We started from a 91-residue helical minibinder that laid its third helix across a helix-turn-helix protein from Bacteroidota, the HTH hxlR-type domain-containing protein. Nothing here was made or assayed: every structure and every effect on binding was computed.

The target sequence: MGMKKPIHTIETCNQSIGAVRDALYVLNGKWKLPLIVALSEGPKRFKEIQRALKDITPRVLSKELRELEQNEFVKREVFNTVPVSVIYELTEYSSCLDEVIESLRVFGMKHRERIIGVHHKDPEFALQDEEV

The starting design: EITEEEAVKILKKYLKKIDGEGKKELKSLFKNAEEMNKDEFVDVFMSQLNIPEINDKIDDKVLDVIFKALDNGDEEMIKALKKLFKELLKQ

The predicted pose of the binder on its target:
């Protein structure tokens, strides 16, 4: 069942609006959440991330990584190997987004079913859905 | 339209202006650039030179030309950039 919904007063509604706006500011655009999902598979080099996202340009990818780094969801690590390795990976703090991403996934699937039709027989979505 | 040669020349100007910690970091990252294969060099380069401090000062068209060539595996662009960083390391 999850947690009870918060009590709604004028003060709590205003706080909820502000909190939702803050979340949207840090997760804005079409690339930040897919980028976080790509890195959830493990640390990646810049070109590996670009390949996973497919249509993203290097300039946009660099900007998105920088913003995620500034908000502490992603860290950029430089390893003194020969040659030098630059790796991006999720921070421990980014785990706070796990429930957000799962909720967005579930909502997206439900909304698609409502608007476009039933996709419960789609093999790709069946493989991506984990029953817990 | 900006040629690949013009784009490298413009990048060289901006890289020469980097000092302090930024210059030290670039020297460390590209110390072994001539030993890097194509994919290694491109990976390191793209991760470093498409950052806000450089992007804000260099015209987007310049960076687009360089990144497009690198994304296509342009050997001449890679050689030009390796030479550029070799020159930077001498200073």
């Amino acid at each position: 069942m999850g947690m009870k919904k918060p009590i709604h007063t004028i003060e709590t509604c205003n706080q909820s609006i502000g909190a939702v706006r803050d979340a949207l500011y840090v997760l804005n655009g079409k690339w930040k959440l897919p980028l976080i999902v790509a890195l959830s598979e493990g640390p990646k080099r810049f070109k590996e991330i670009q390949r996973a996202l497919k249509d993203i340009t290097p300039r946009v990818l660099s900007k998105e990584l920088r913003e995620l780094e500034q908000n502490e969801f992603v860290k950029r690590e430089v390893f003194n190997t020969v040659p030098v390795s630059v790796i991006y990976e999720l921070t421990e703090y980014s785990s706070c987004l796990d429930e957000v991403i799962e909720s967005l996934r579930v909502f997206g699937m439900k909304h698609r079913e409502r608007i476009i039709g039933v996709h419960h027989k789609d093999p790709e979505f069946a493989l991506q859905d984990e029953e817990v | 339209e900006i040629t690949e040669e013009e784009a490298v020349k413009i990048l060289k100007k901006y890289l020469k202006k980097i000092d302090g910690e930024g210059k030290k970091e670039l020297k460390s990252l590209f110390k072994n650039a001539e030993e890097m294969n194509k994919d290694e060099f491109v990976d390191v380069f793209m991760s470093q030179l498409n950052i806000p401090e450089i992007n804000d000062k260099i015209d987007d068209k310049v960076l687009d030309v360089i990144f497009k060539a690198l994304d296509n595996g342009d050997e001449e662009m890679i050689k030009a950039l390796k030479k550029l960083f070799k020159e930077l390391l001498k200073q």

Along that helix, binder Asp43 paired with target Arg45 and hydrogen-bonded to the backbone of target Phe46 and Lys47. Binder Met46 rested on target Phe46 and Pro58, binder Ser47 on target Val86 and Tyr88, and binder Asn50 made a backbone hydrogen bond with target Ser62. On the flanks, binder Met36 and Glu40 met target Pro83, while binder Asp60 and Asp64 engaged target Arg59. Every mutation was in the binder, and each mutant was compared with the best so far, the working design.

The first mutant, p.Val42Ser + p.Met46Gly, was predicted to boost binding. Ser42 kept valine's contact with target Lys47, but Gly46 only grazed target Phe46 and Ser62, and binder Leu29 left target Val84. Lost packing does not explain a gain, though removing methionine may have let the helix settle closer. This became the working design.

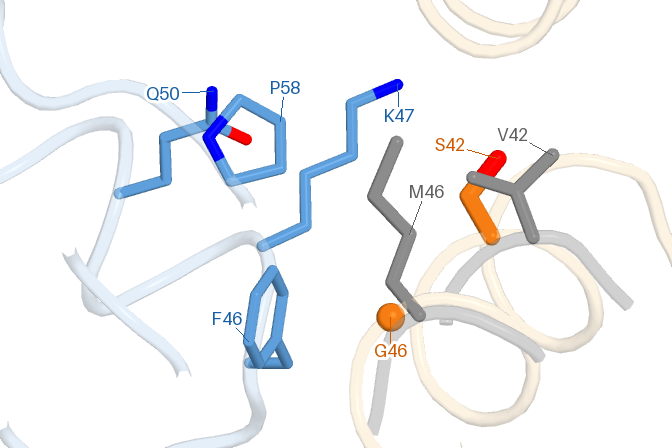
Close-up of p.Val42Ser + p.Met46Gly with target Phe46, Lys47, Gln50 and Pro58, showing old side chains in gray, new ones in orange and target residues in blue. Here and below, any dashes link polar atoms that lie close in one sampled model; the text follows the consensus of the predictions, so the two can differ.

With p.Lys31Arg + p.Ser42Lys, predicted affinity was lower. Binder Lys31 had made no lasting target contact, whereas Ser42 had touched target Lys47. The mutant could not be placed reliably, but a lysine facing another lysine suggested charge repulsion.

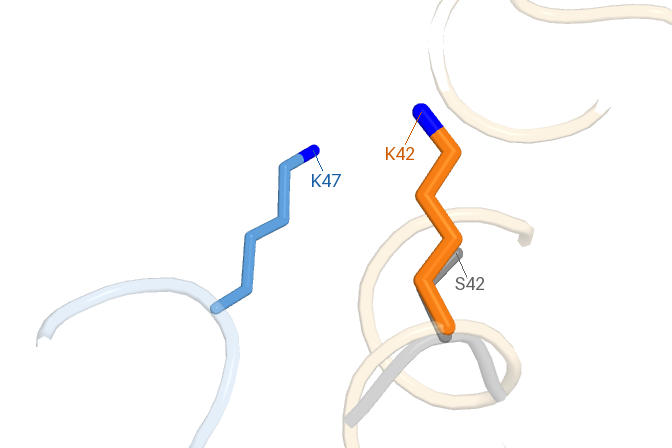
Close-up of p.Ser42Lys beside target Lys47.

The calculation strongly disfavored p.Ser47Ile + p.Leu49Phe. Binder Ser47 had fitted against target Val86 and Tyr88, and binder Leu49 against target Ser62. No dependable complex emerged; both replacements were bulkier, and either might have crowded the interface.

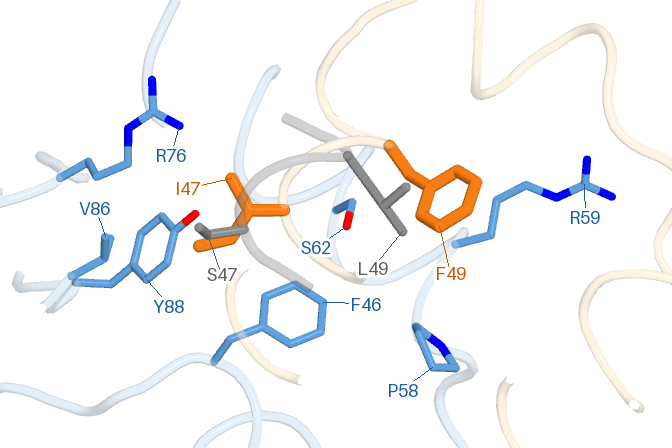
Close-up of p.Ser47Ile + p.Leu49Phe with target residues including Ser62, Val86 and Tyr88.

Next, p.Glu40Asp + p.Asp43Leu gave a large predicted loss. Binder Glu40 had leaned on target Pro83, and Asp43 had hydrogen-bonded to the backbone of target Lys47. The new arrangement was uncertain, but leucine's side chain cannot make that bond, and the shorter Asp40 may have fallen short of the proline.

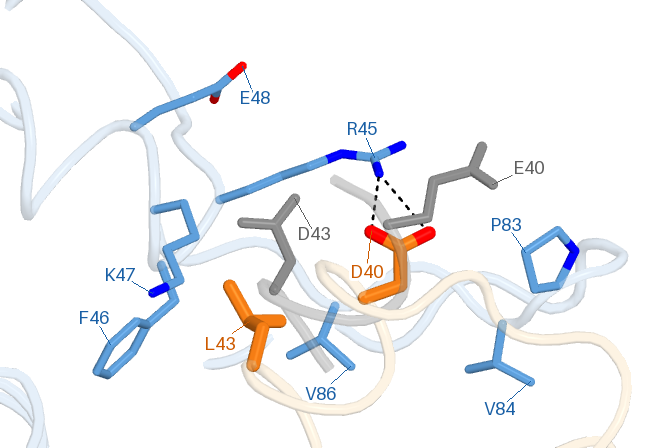
Close-up of p.Glu40Asp + p.Asp43Leu with target residues including Arg45, Lys47 and Pro83.

For p.Asp43Glu + p.Ser47Asn, the modelled interaction got weaker. Both side chains stayed polar but grew, and no trustworthy docking resulted. Glutamate may have overshot the target Lys47 backbone, or asparagine may have fitted poorly against target Val86 and Tyr88. None of these mutations since the first pair was kept.

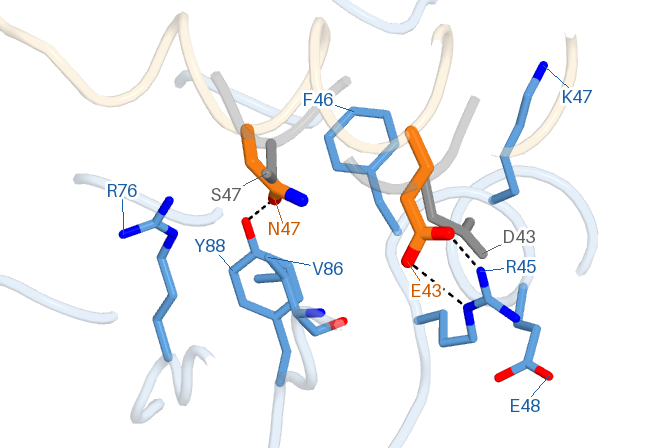
Close-up of p.Asp43Glu + p.Ser47Asn with target residues including Arg45, Lys47, Val86 and Tyr88.

With p.Glu40Gln + p.Asn55Gly, predicted affinity was higher. Gln40 lay on target Pro83 just as glutamate had. In the fourth helix, Asn55 had only brushed target Arg59 and Arg66, whereas Gly55 made a backbone hydrogen bond with Arg59. Binder Asn50 also picked up target Tyr88. Glycine perhaps allowed a closer approach, though its share was not isolated. Both mutations joined the working design.

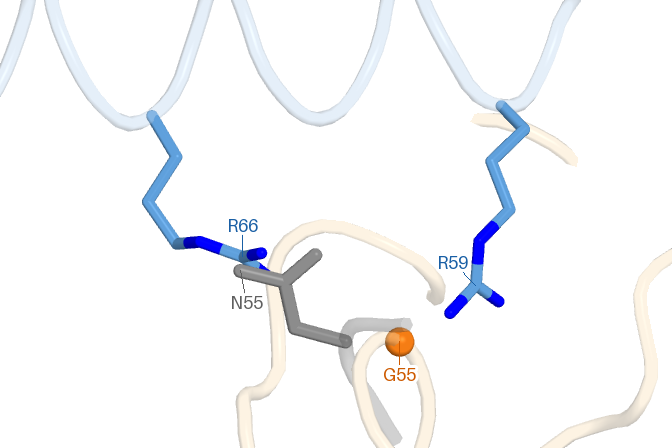
Close-up of p.Asn55Gly with target Arg59 and Arg66.

The mutant p.Asp43Asn + p.Asn50Val was predicted to boost binding greatly. Binder Asn50 had touched target Arg76 and hydrogen-bonded with target Ser62 and Tyr88. Val50 instead nestled among target Phe46, Ser62, Leu65, Arg66 and Tyr88, with a backbone hydrogen bond to Arg66. That largely nonpolar hollow plausibly suited valine better than an amide, which is costly to strip of water.

Asn43, meanwhile, gave up aspartate's salt bridge to target Arg45 but hydrogen-bonded to the backbone of target Phe46 as well as Lys47. Binder Asp39 took over Arg45 and also paired with target Arg51, and binder Ser47 now hydrogen-bonded to target Tyr88. The credit could not be divided, and both mutations were carried forward.

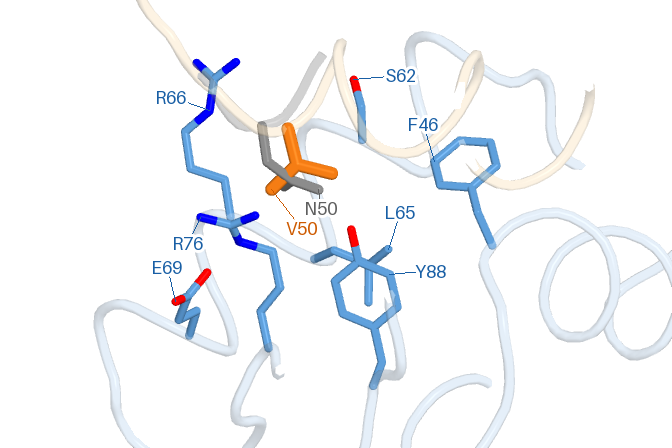
Close-up of p.Asn50Val with target residues including Phe46, Ser62, Leu65, Arg66 and Tyr88.

A predicted loss followed from p.Lys38His + p.Asp56Glu. Binder position 38 stayed clear of the target, and Glu56 preserved aspartate's salt bridge to target Arg66. Elsewhere, binder Asp39 lost target Arg51, which may have mattered, but the mutated sites offered no clear explanation. We kept the working design.

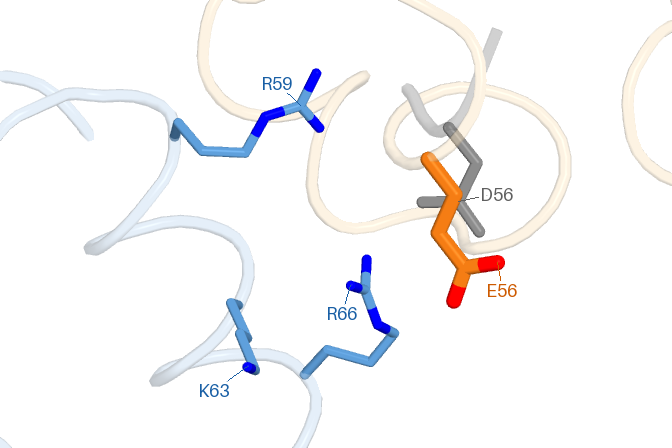
Close-up of p.Asp56Glu with target Arg59, Lys63 and Arg66.

With p.Ile2Leu + p.Asn37Asp, predicted affinity was essentially unchanged. Both positions lay in binder loops, without persistent target contact before or after, which fitted the neutral result. Neither mutation was adopted.

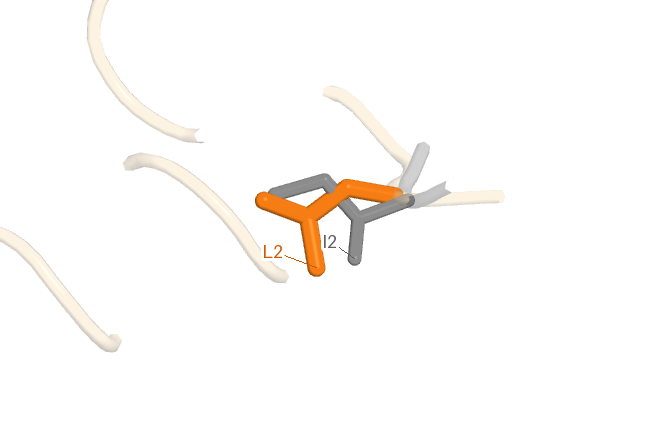
Close-up of p.Ile2Leu, with no target residue near enough to draw.

The pair p.Asn32Leu + p.Asn43Asp was predicted to diminish binding sharply. Binder Asn32 had touched target Val82 and Pro83; leucine retained only Val82. Asp43 recovered its salt bridge to target Arg45 but lost the backbone bond to target Phe46. Binder Asp39 also let go of Arg45, and binder Val50 of Phe46. The two aspartates may have competed for one arginine, although Leu32 could also have been responsible. The working design stood.

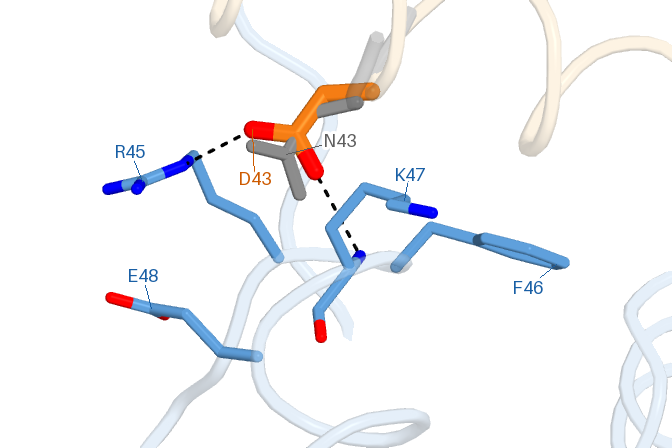
Close-up of p.Asn43Asp with target Arg45, Phe46, Lys47 and Glu48.

For p.Asp56Trp + p.Asp71Trp, the modelled interaction became much weaker. The binder's aspartates had formed salt bridges to target Arg66 and Lys47, respectively. Trp56 merely lay against Arg66, while Trp71 spread over target Phe46, Lys47, Gln50 and Pro58 and hydrogen-bonded to Gln50. Binder Ser42 and Leu49 lost target contacts too. The added surface apparently could not repay the lost charge pairing and disturbed packing, and the mutant was dropped.

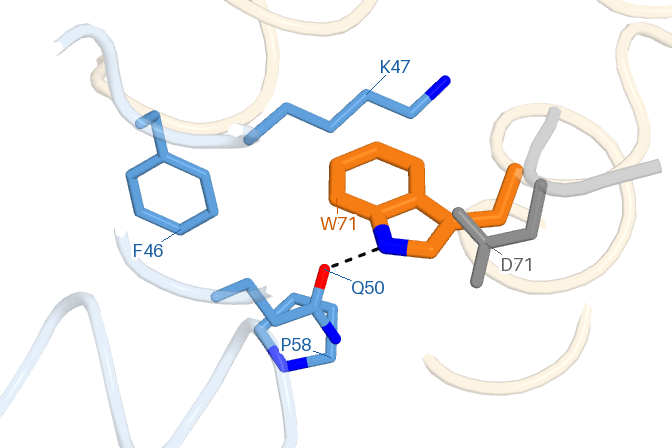
Close-up of p.Asp71Trp with target Phe46, Lys47, Gln50 and Pro58.

The calculation disfavored p.Asp60Phe + p.Leu63Tyr. Phe60 traded aspartate's salt bridge with target Arg59 for packing on that arginine and target Pro58. Binder Leu63 had skimmed Arg59, but tyrosine found no stable partner, and binder Ile58 lost its backbone bond to Arg59. This arginine seemed to prefer polar partners, so to speak, over a ring. We retained neither mutation.

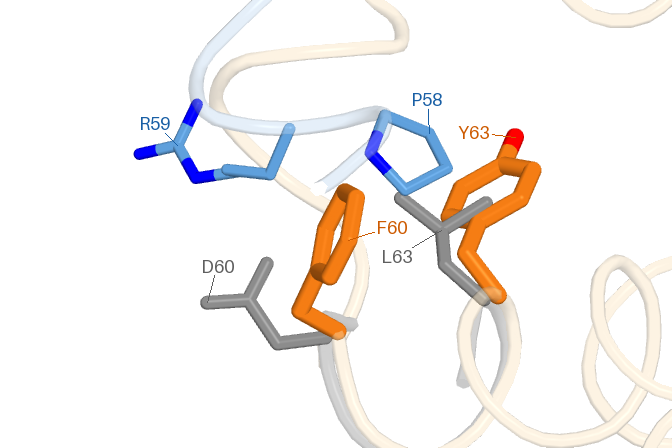
Close-up of p.Asp60Phe + p.Leu63Tyr with target Pro58 and Arg59.

Predicted affinity fell with p.Val50Ala + p.Pro52Ile. Of everything binder Val50 had touched in the hollow, alanine reached only target Ser62. Binder Pro52 had rested on target Arg66, whereas isoleucine made no sustained contact. An underfilled hollow was a reasonable explanation, though the proline may have counted too. Both original residues stayed.

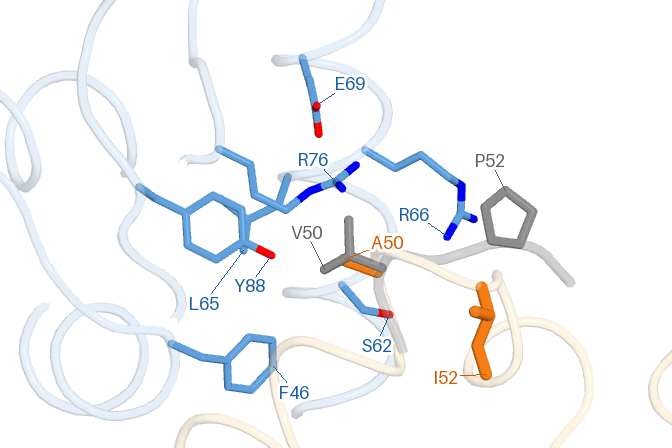
Close-up of p.Val50Ala + p.Pro52Ile with target residues including Phe46, Ser62, Leu65, Arg66 and Tyr88.

The mutant p.Asn43Trp + p.Asp60Tyr brought a large predicted loss. It removed both the amide that bonded to the backbone of target Phe46 and Lys47 and an acid paired with target Arg59. The model could not settle on a complex, so any crowding by the new rings remained an inference. The working design was unchanged.

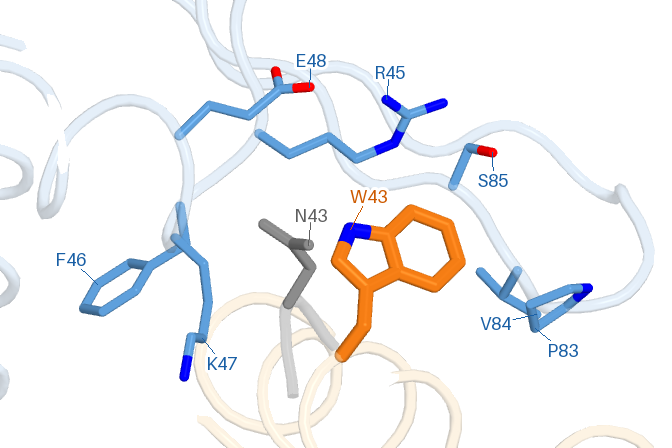
Close-up of p.Asn43Trp with target residues including Arg45, Phe46 and Lys47.

With p.Pro52Glu + p.Leu63Asn, predicted affinity was far lower. Binder Pro52 had sat against target Arg66, and Leu63 had hardly reached target Arg59. Glutamate near an arginine might sound attractive, but no credible placement emerged. Proline may have set the start of the fourth helix, or leucine may have supported the binder's fold. The pair was discarded.

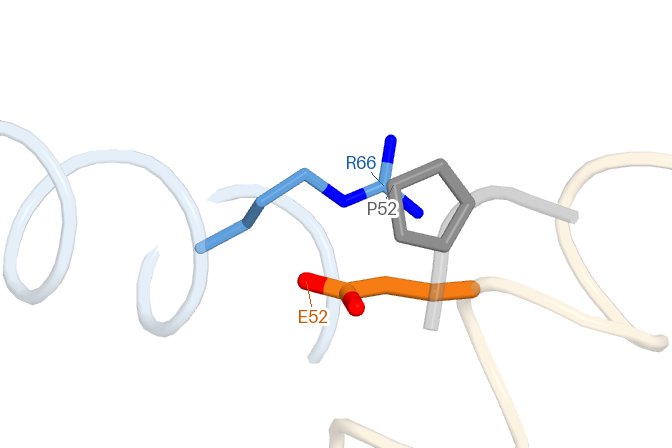
Close-up of p.Pro52Glu beside target Arg66, with the mutant superimposed on the working design's pose.

The calculation heavily disfavored p.Val44Phe + p.Asp56Tyr. Binder Val44 had just grazed target Val84, and phenylalanine packed on both Val84 and Val86. Tyr56, however, lacked aspartate's salt bridge and only skimmed target Arg59 and Arg66. Binder Val50 lost target Phe46 and its backbone bond to Arg66, suggesting that the central helix had shifted. Neither mutation was taken up.

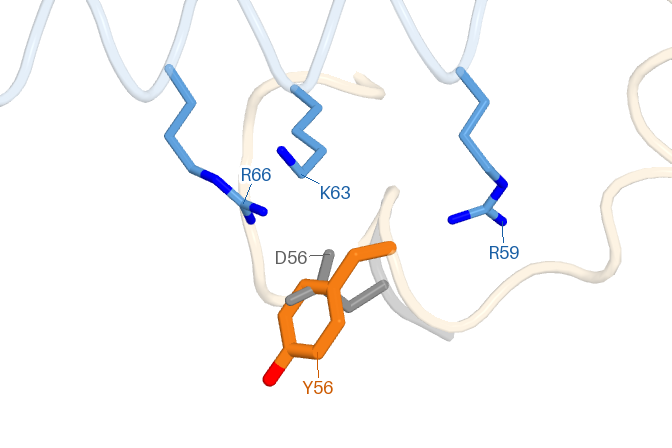
Close-up of p.Asp56Tyr with target Arg59, Lys63 and Arg66.

For p.Asn43Glu + p.Gly46Lys, the modelled interaction weakened greatly. Binder Asn43 had held the backbone of target Phe46 and Lys47, and binder Gly46 had lain lightly against that phenylalanine. The mutant's position was unresolved. Glutamate may have been too long for those bonds, and lysine brought bulk and positive charge to an already basic surface. It too was set aside.

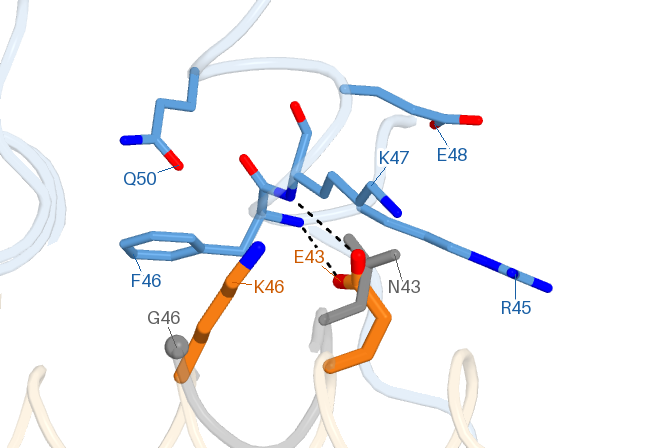
Close-up of p.Asn43Glu + p.Gly46Lys with target residues including Arg45, Phe46 and Lys47.

The best design overall therefore carried p.Glu40Gln + p.Val42Ser + p.Asp43Asn + p.Met46Gly + p.Asn50Val + p.Asn55Gly. Its interface was modelled with confidence, and its predicted affinity was far higher than at the start.

The final sequence: EITEEEAVKILKKYLKKIDGEGKKELKSLFKNAEEMNKDQFSNVFGSQLVIPEIGDKIDDKVLDVIFKALDNGDEEMIKALKKLFKELLKQ

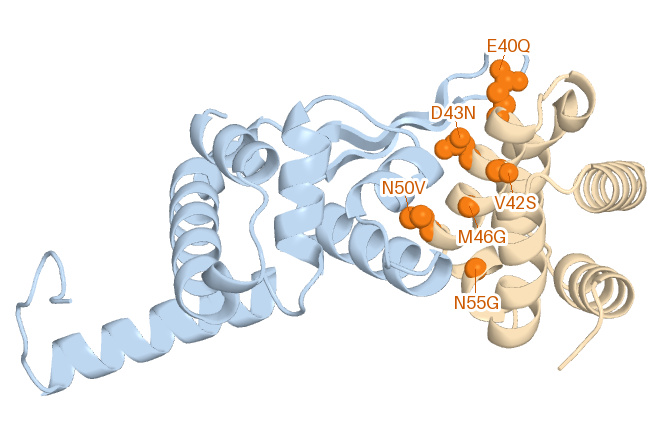
The whole final complex, with the target in pale blue, the binder in pale orange and side chains differing from the start as orange spheres.

So what did this target want? Bearing in mind that the mutations always came in pairs, the predictions favored a closely fitting third helix. They preferred valine at binder position 50, filling the hollow around target Phe46, Leu65 and Tyr88, and a short polar side chain at 43, best of all asparagine, to hold the backbone of target Phe46 and Lys47. Small residues suited binder positions 42, 46, 47 and 55, and proline suited 52.

Around that center, the predictions favored acids facing the target's positive charges: binder Asp39 toward Arg45 and Arg51, Asp56 toward Arg66, Asp60 toward Arg59 and Asp71 toward Lys47. Binder Asn32, Glu35, Met36 and Gln40 covered the target loop containing Val82 and Pro83. The changes to avoid, by these calculations, were aromatic rings in place of those acids, lysines facing the basic surface, and extra bulk along the third helix, even when it made new contacts.